The target was the CI repressor from Saccharibacter.

Target sequence: MNMIHTLIDRLGGTRDVARQLSLPPSTVQGWKRAGRIPASRLVQLERTLGIPRHIWRPDLYLTLPSTAFLQETRHD

Starting nanobody, numbered sequentially along its chain: QVQLQESGGGLVQPGGSLRLSCAASGSISSIKGMGWYRQPPGKQREWVATIADSGRTVYADSVKGRFAISRDNAKNTVYLQMNDLKPEDTAVYYCNAGSLTRLSWGQGTQVTVSS

Folding the sequences together gives this model.
């Protein structure tokens, strides 16, 4: 079970995470199947739930300085 | 806008416990998740825990099993129970609250774990 699948299930599963992000459940289920989340959606997850992108994608985001989540920028 | 006020920080010996509180006010109906980050001295701010509006909780590996996040919806307050504290837990602890449009931050409360 990939990290994305595990974290989404821990947060309440596909439908509940989708509700919290105002996304279709099929979009969140696609993340679980693929084991990855698009970068724009990682920003949305950080903004909505406060969970930084390296938690969802450690394969893409190495250990970064304390301002790493600011490099995603909180631009809307 | 959401305003957040942390409290409960202090000086504690290794192995001790503290309970942090974070009271939210303002546009609280927009909040989806609340949580905690911390910034150790000279280090980057790091995620600690999140509680989703469903009540589900997730933790950083470094605190799992020692810290517990909870929420009292009637008081719009999130808590971080910190047990078995270690010197490496020394940091300024920041509460946050997320919405569809922004992540709001408190001002921080100092936790110092030292003998």
């Amino acid at each position: 079970m990939n990290m994305i699948h595990t974290l989404i299930d821990r947060l309440g599963g596909t439908r509940d995470v989708a509700r919290q992000l105002s996304l279709p459940p099929s979009t969140v289920q696609g993340w679980k199947r693929a084991g990855r989340i698009p970068a724009s959606r990682l920003v949305q997850l950080e903004r909505t739930l406060g969970i930084p992108r390296h938690i969802w994608r450690p394969d893409l985001y190495l250990t970064l300085p304390s301002t790493a989540f600011l490099q995603e920028t909180r631009h809307d | 806008q959401v305003q957040l006020q942390e409290s409960g920080g202090g000086l504690v010996q290794p192995g001790g416990s503290l309970r942090l509180s974070c009271a939210a006010s303002g546009s609280i109906s927009s909040i989806k998740g609340m949580g905690w980050y911390r910034q150790p001295p000279g280090k980057q701010r790091e995620w600690v825990a999140t509680i989703a509006d469903s009540g589900r909780t997730v933790y950083a590996d470094s605190v799992k099993g020692r810290f517990a996040i909870s929420r009292d919806n009637a008081k719009n307050t999130v808590y971080l129970q910190m047990n078995d504290l270690k010197p490496e837990d020394t940091a300024v602890y920041y509460c946050n609250a997320g919405s569809l449009t922004r992540l709001s931050w408190g001002q921080g409360t100092q936790v110092t774990v030292s003998s």

All structures and binding outcomes described here were predicted by computation, not measured.

The first round changed binder S to Y at position 99 and T to N at position 101, both in CDR3: a worse binder, by prediction. The backbone of S99 had hydrogen-bonded to target R47 and T48, whereas Y99 only grazed R47. Although N101 settled against R47, binder L100 lost target L21 and S22. The bulky ring may have displaced the loop, but neither mutation was tested alone. The starting design remained the running best.

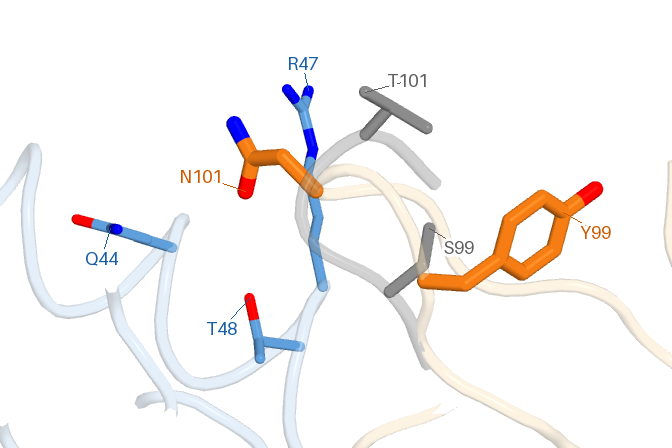
Binder S to Y at position 99 and T to N at position 101 near target R47 and T48, with old side chains gray, new ones orange and target residues blue. The close-ups each come from a single predicted structure, whose polar contacts are dashed; the text follows the consensus of the predictions, so the two can differ.

Carrying R to D at position 56 in CDR2 and L to P at position 100 in CDR3, the binder was predicted to attach about as firmly as before. D56 escaped the like charge of target R10 but met that of target D16, perhaps trading one repulsion for another. P100 gave up target L21 and S22 while preserving the backbone hydrogen bond to R47. Neither mutation was kept.

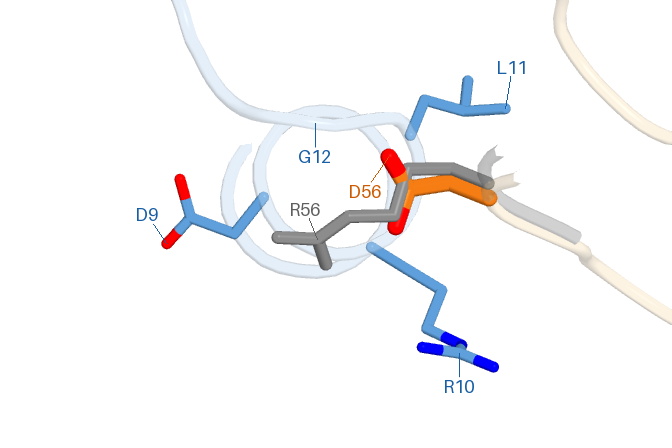
Binder R to D at position 56 beside target R10, L11 and G12.

Modelling G to V at position 98 with L to Q at position 100 suggested far poorer binding, and the pair was dropped. In CDR3, G98 had lain lightly against target R47 and T48, and L100 against L21 and S22. The variant could not be placed reliably on the target, leaving no new contacts to explain the loss.

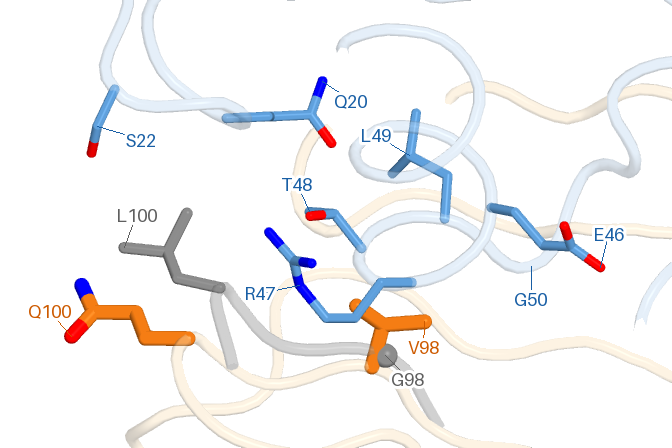
Binder G to V at position 98 and L to Q at position 100, overlaid on the earlier pose near target S22, R47 and T48.

Introducing T to I at position 50 in CDR2 brought a steep decline in predicted binding, with no dependable model of the complex. T50 had hydrogen-bonded to the backbone of target L49 while resting against L49 and I51. Isoleucine is larger and lacks the hydroxyl, so this apparently hydrophobic site probably needed a small polar partner. Threonine stayed.

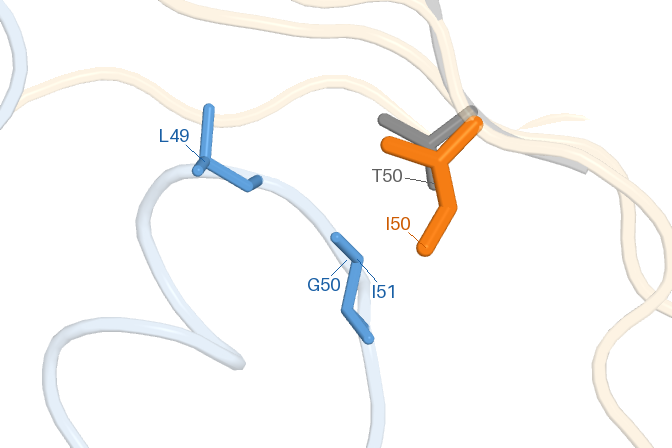
Binder T to I at position 50, overlaid on the earlier pose near target L49, G50 and I51.

When the binder underwent G to S at position 98, its complex was expected to form far less readily. The light contact of G98 with target R47 and T48 gave way to an uncertain binding arrangement. Since even serine was not tolerated, the position may have required glycine's minimal size or its unusual backbone angles. Glycine was retained.

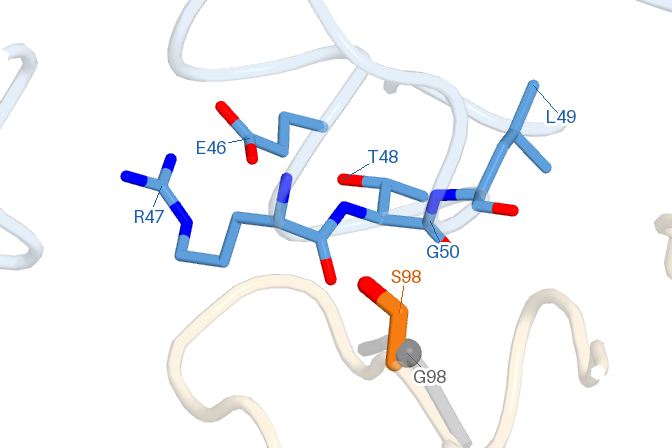
Binder G to S at position 98, overlaid on the earlier pose near target R47 and T48.

The next round paired S to T at position 54 in CDR2 with G to S at position 98: a much worse binder in the prediction, lacking any settled placement. S54 had hydrogen-bonded to target D16. Because the mutation at 98 had been so damaging alone, little could be learned about T54. Both were discarded.

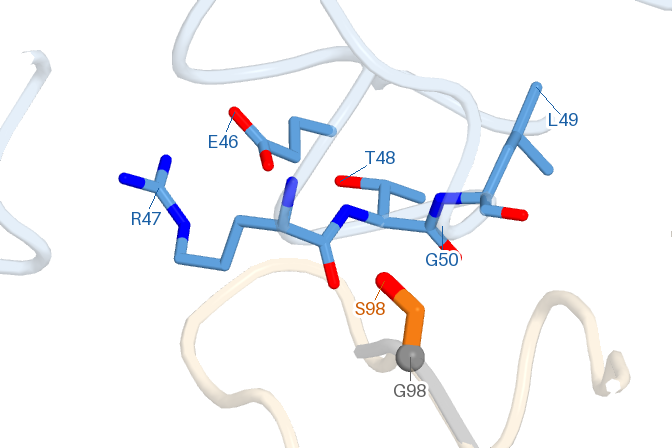
Binder G to S at position 98, superimposed on the earlier pose beside target E46 through G50.

With G to A at position 33 in CDR1 and S to T at position 99, the binder was predicted to attach more firmly. A33 exchanged glycine's backbone hydrogen bond with target T48 for packing against L49. T99 kept its backbone bond to target T48 but lost the one to R47. Elsewhere, binder D53 and R56 gained hydrogen bonds to target Q20 and the R10 backbone, respectively, while binder S54 lost its bond to D16. The added methyl groups may have improved the fit, although their contributions could not be separated. This variant became the running best.

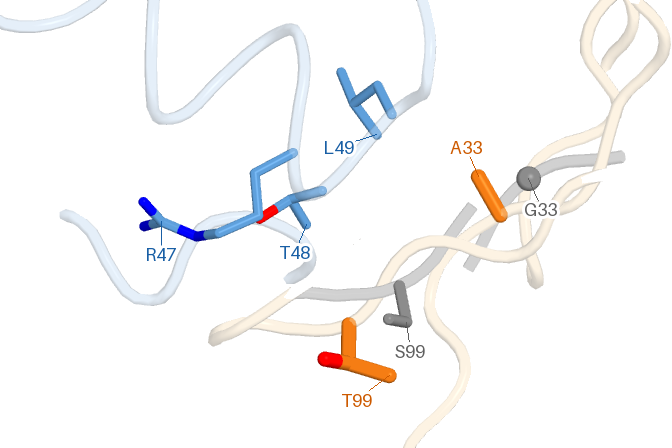
Binder G to A at position 33 and S to T at position 99 beside target R47, T48 and L49.

Evaluating R to G at position 56 pointed to better predicted binding. R56 had bonded to the backbone of target R10 and leaned on L11 and G12, but it had also held a positive charge near that of R10. G56 made little contact, yet binder S54 now bonded to the target L11 backbone and touched D16, and binder T57 formed a backbone-to-backbone hydrogen bond with R10. Removing charge and bulk probably let CDR2 sit closer. The mutation joined the running best.

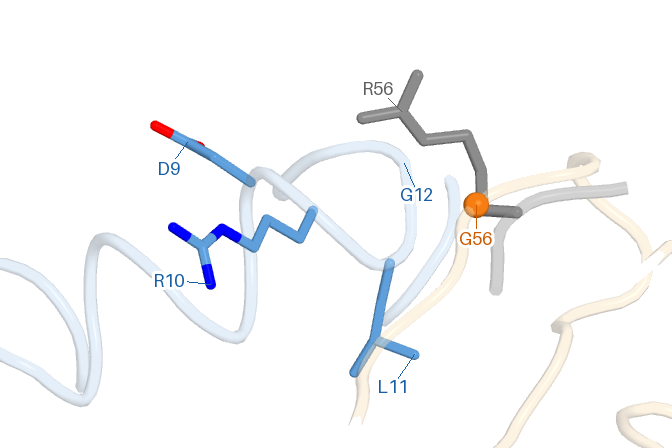
Binder R to G at position 56 beside target R10, L11 and G12.

Introducing G to Y at position 56 and R to L at position 102 in CDR3 produced a large decline in modelled binding. Y56 lay against target T6, L7 and R10, while position 102 remained peripheral. The binder shifted: its K32 left target Q20 and T48 for a salt bridge with D16, and its W47 lost target I51. The new contacts apparently could not repay that displacement, and the pair was rejected.

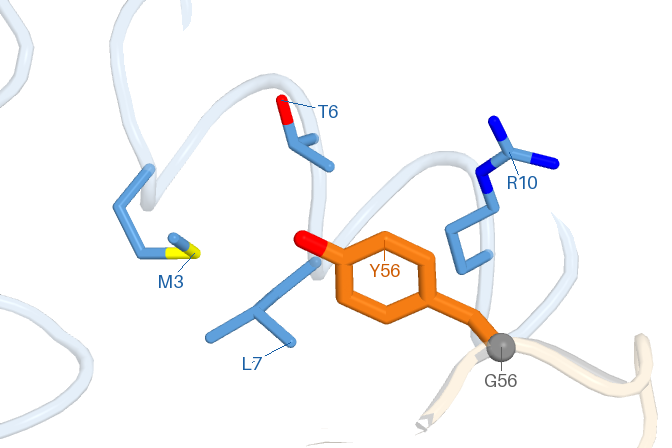
Binder G to Y at position 56 near target T6, L7 and R10, with the old binder overlaid on the new pose.

After A to G at position 52 in CDR2 and G to M at position 98, the complex was predicted to form far less readily, and no trustworthy arrangement emerged. A52 had only brushed target L11 and Q20. The result agreed with a need for glycine at 98, though an effect of G52 could not be excluded. The running best stood.

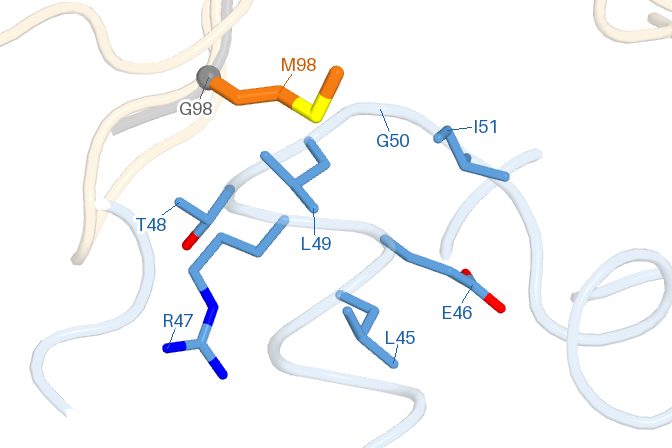
Binder G to M at position 98, overlaid on the earlier pose near target R47, T48 and L49.

Another round changed S to F at position 54: by computation, a far worse binder, with no reliable position on the target. S54 had hydrogen-bonded to the backbone of target L11 and nestled against D16. A rigid, nonpolar ring probably suited this polar spot poorly. Serine was kept.

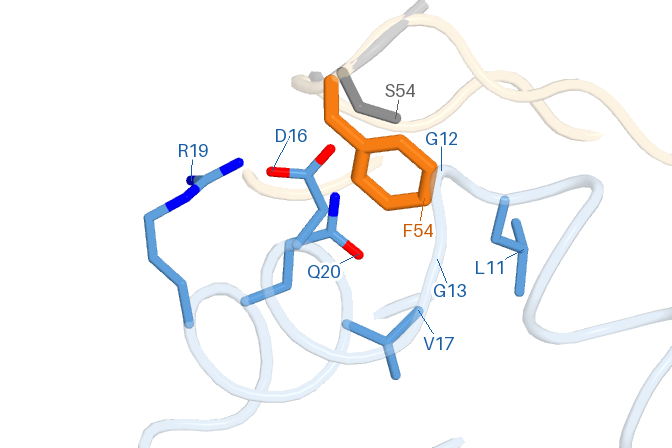
Binder S to F at position 54, overlaid on the earlier pose near target L11 and D16.

Carrying T to D at position 101, the binder was expected to hold the target with about equal firmness. Both residues merely skimmed target R47, and the added negative charge produced no salt bridge. The mutation was not adopted.

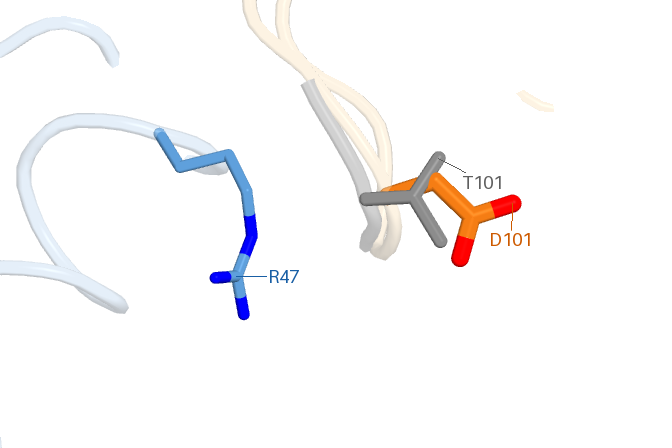
Binder T to D at position 101 beside target R47.

Modelling S to K at position 54 with T to E at position 57, both in CDR2, suggested much poorer binding. K54 took over the backbone pairing with target R10, while E57 had no lasting contact. The binder moved, separating its K32, A33 and W47 from target T48, L49 and I51, respectively. That lost packing plausibly explained the decline, and neither mutation was carried forward.

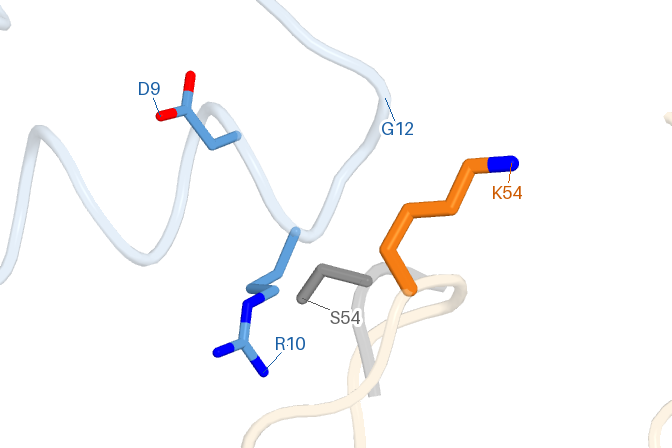
Binder S to K at position 54 near target R10 and G12, with the old binder overlaid on the new pose.

Introducing K to I at position 32 in CDR1 and G to S at position 56 gave a sharp fall in predicted binding. K32 had rested on target Q20 and T48, and G56 had scarcely reached R10 and L11. Without a credible model of the complex, contacts could not show which mutation mattered. Both were set aside.

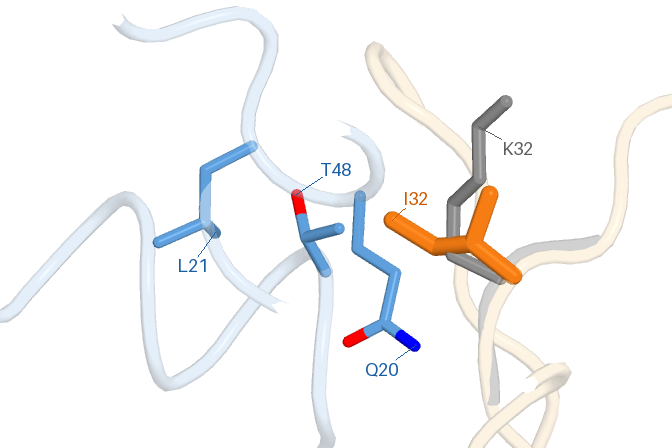
Binder K to I at position 32, overlaid on the earlier pose near target Q20, L21 and T48.

When the binder underwent L to E at position 100 and R to F at position 102, the complex was predicted to form about as readily. E100 replaced packing against target L21 with a hydrogen bond to S22 and kept the backbone bond to R47, apparently an even exchange. F102, like the arginine, hardly met target R47, and binder L103 lost target G50. The running best was unchanged.

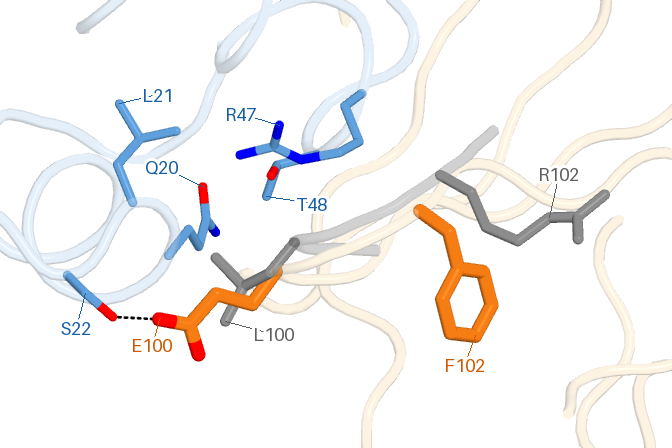
Binder L to E at position 100 and R to F at position 102 near target L21, S22 and R47.

A further round combined S to Q at position 54 with T to S at position 99: a roughly neutral change, as computed. Q54 lost the bond to the target L11 backbone and only grazed D16 and R19, but binder A52 gained packing against L11, perhaps compensating. S99 preserved the backbone bond to target T48. The pair was not retained.

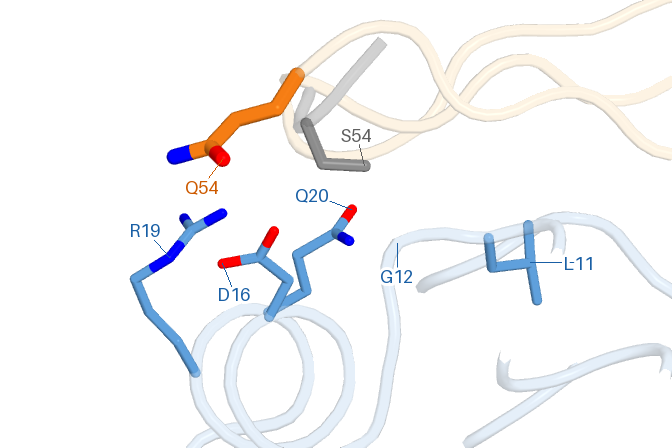
Binder S to Q at position 54 near target L11, D16 and R19.

The best design overall carried G to A at position 33, R to G at position 56 and S to T at position 99. It was predicted to bind far better than the start, with a confidently modelled interface.

Final sequence: QVQLQESGGGLVQPGGSLRLSCAASGSISSIKAMGWYRQPPGKQREWVATIADSGGTVYADSVKGRFAISRDNAKNTVYLQMNDLKPEDTAVYYCNAGTLTRLSWGQGTQVTVSS

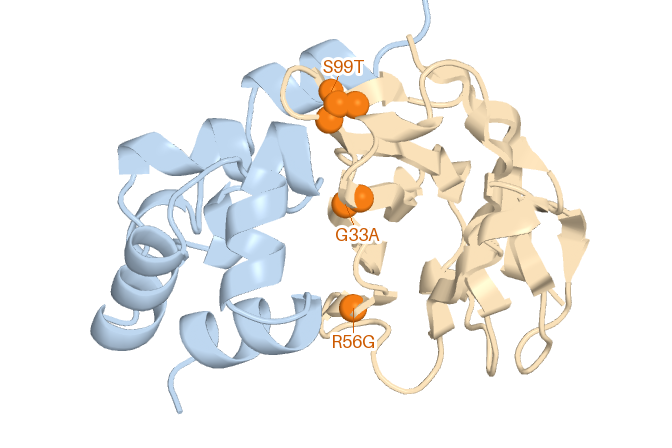
The final complex, with the target pale blue, the binder pale orange and side chains that differ from the start as orange spheres.

The predictions favored a binder that combined hydrogen bonds to the target's backbone with hydrophobic packing. Binder Y37 and T50 bonded to the backbone of target G50 and L49, and binder S54 and T57 to that of target L11 and R10. Binder A33 supplied a small nonpolar contact with target L49, framework W47 covered I51, P52 and I55, and V58 met L7, R10, L11 and I51. Acidic binder D53 paired with target R19, while the long side chain of K32 lay against Q20 and T48. In CDR3, the backbone at positions 99 and 100 held target T48 and R47.

The preferred side chains were mostly small: threonine at 50, glycine at 56 and 98, and serine or threonine at 99. Position 54 took serine or, in one pairing, glutamine, and positions 100 to 102 accepted varied chemistry. The predictions argued against any side chain at 98, isoleucine at 50, an aromatic ring at 54, a positive charge at 56 beside target R10, and combinations that pulled the binder away from target T48 and I51.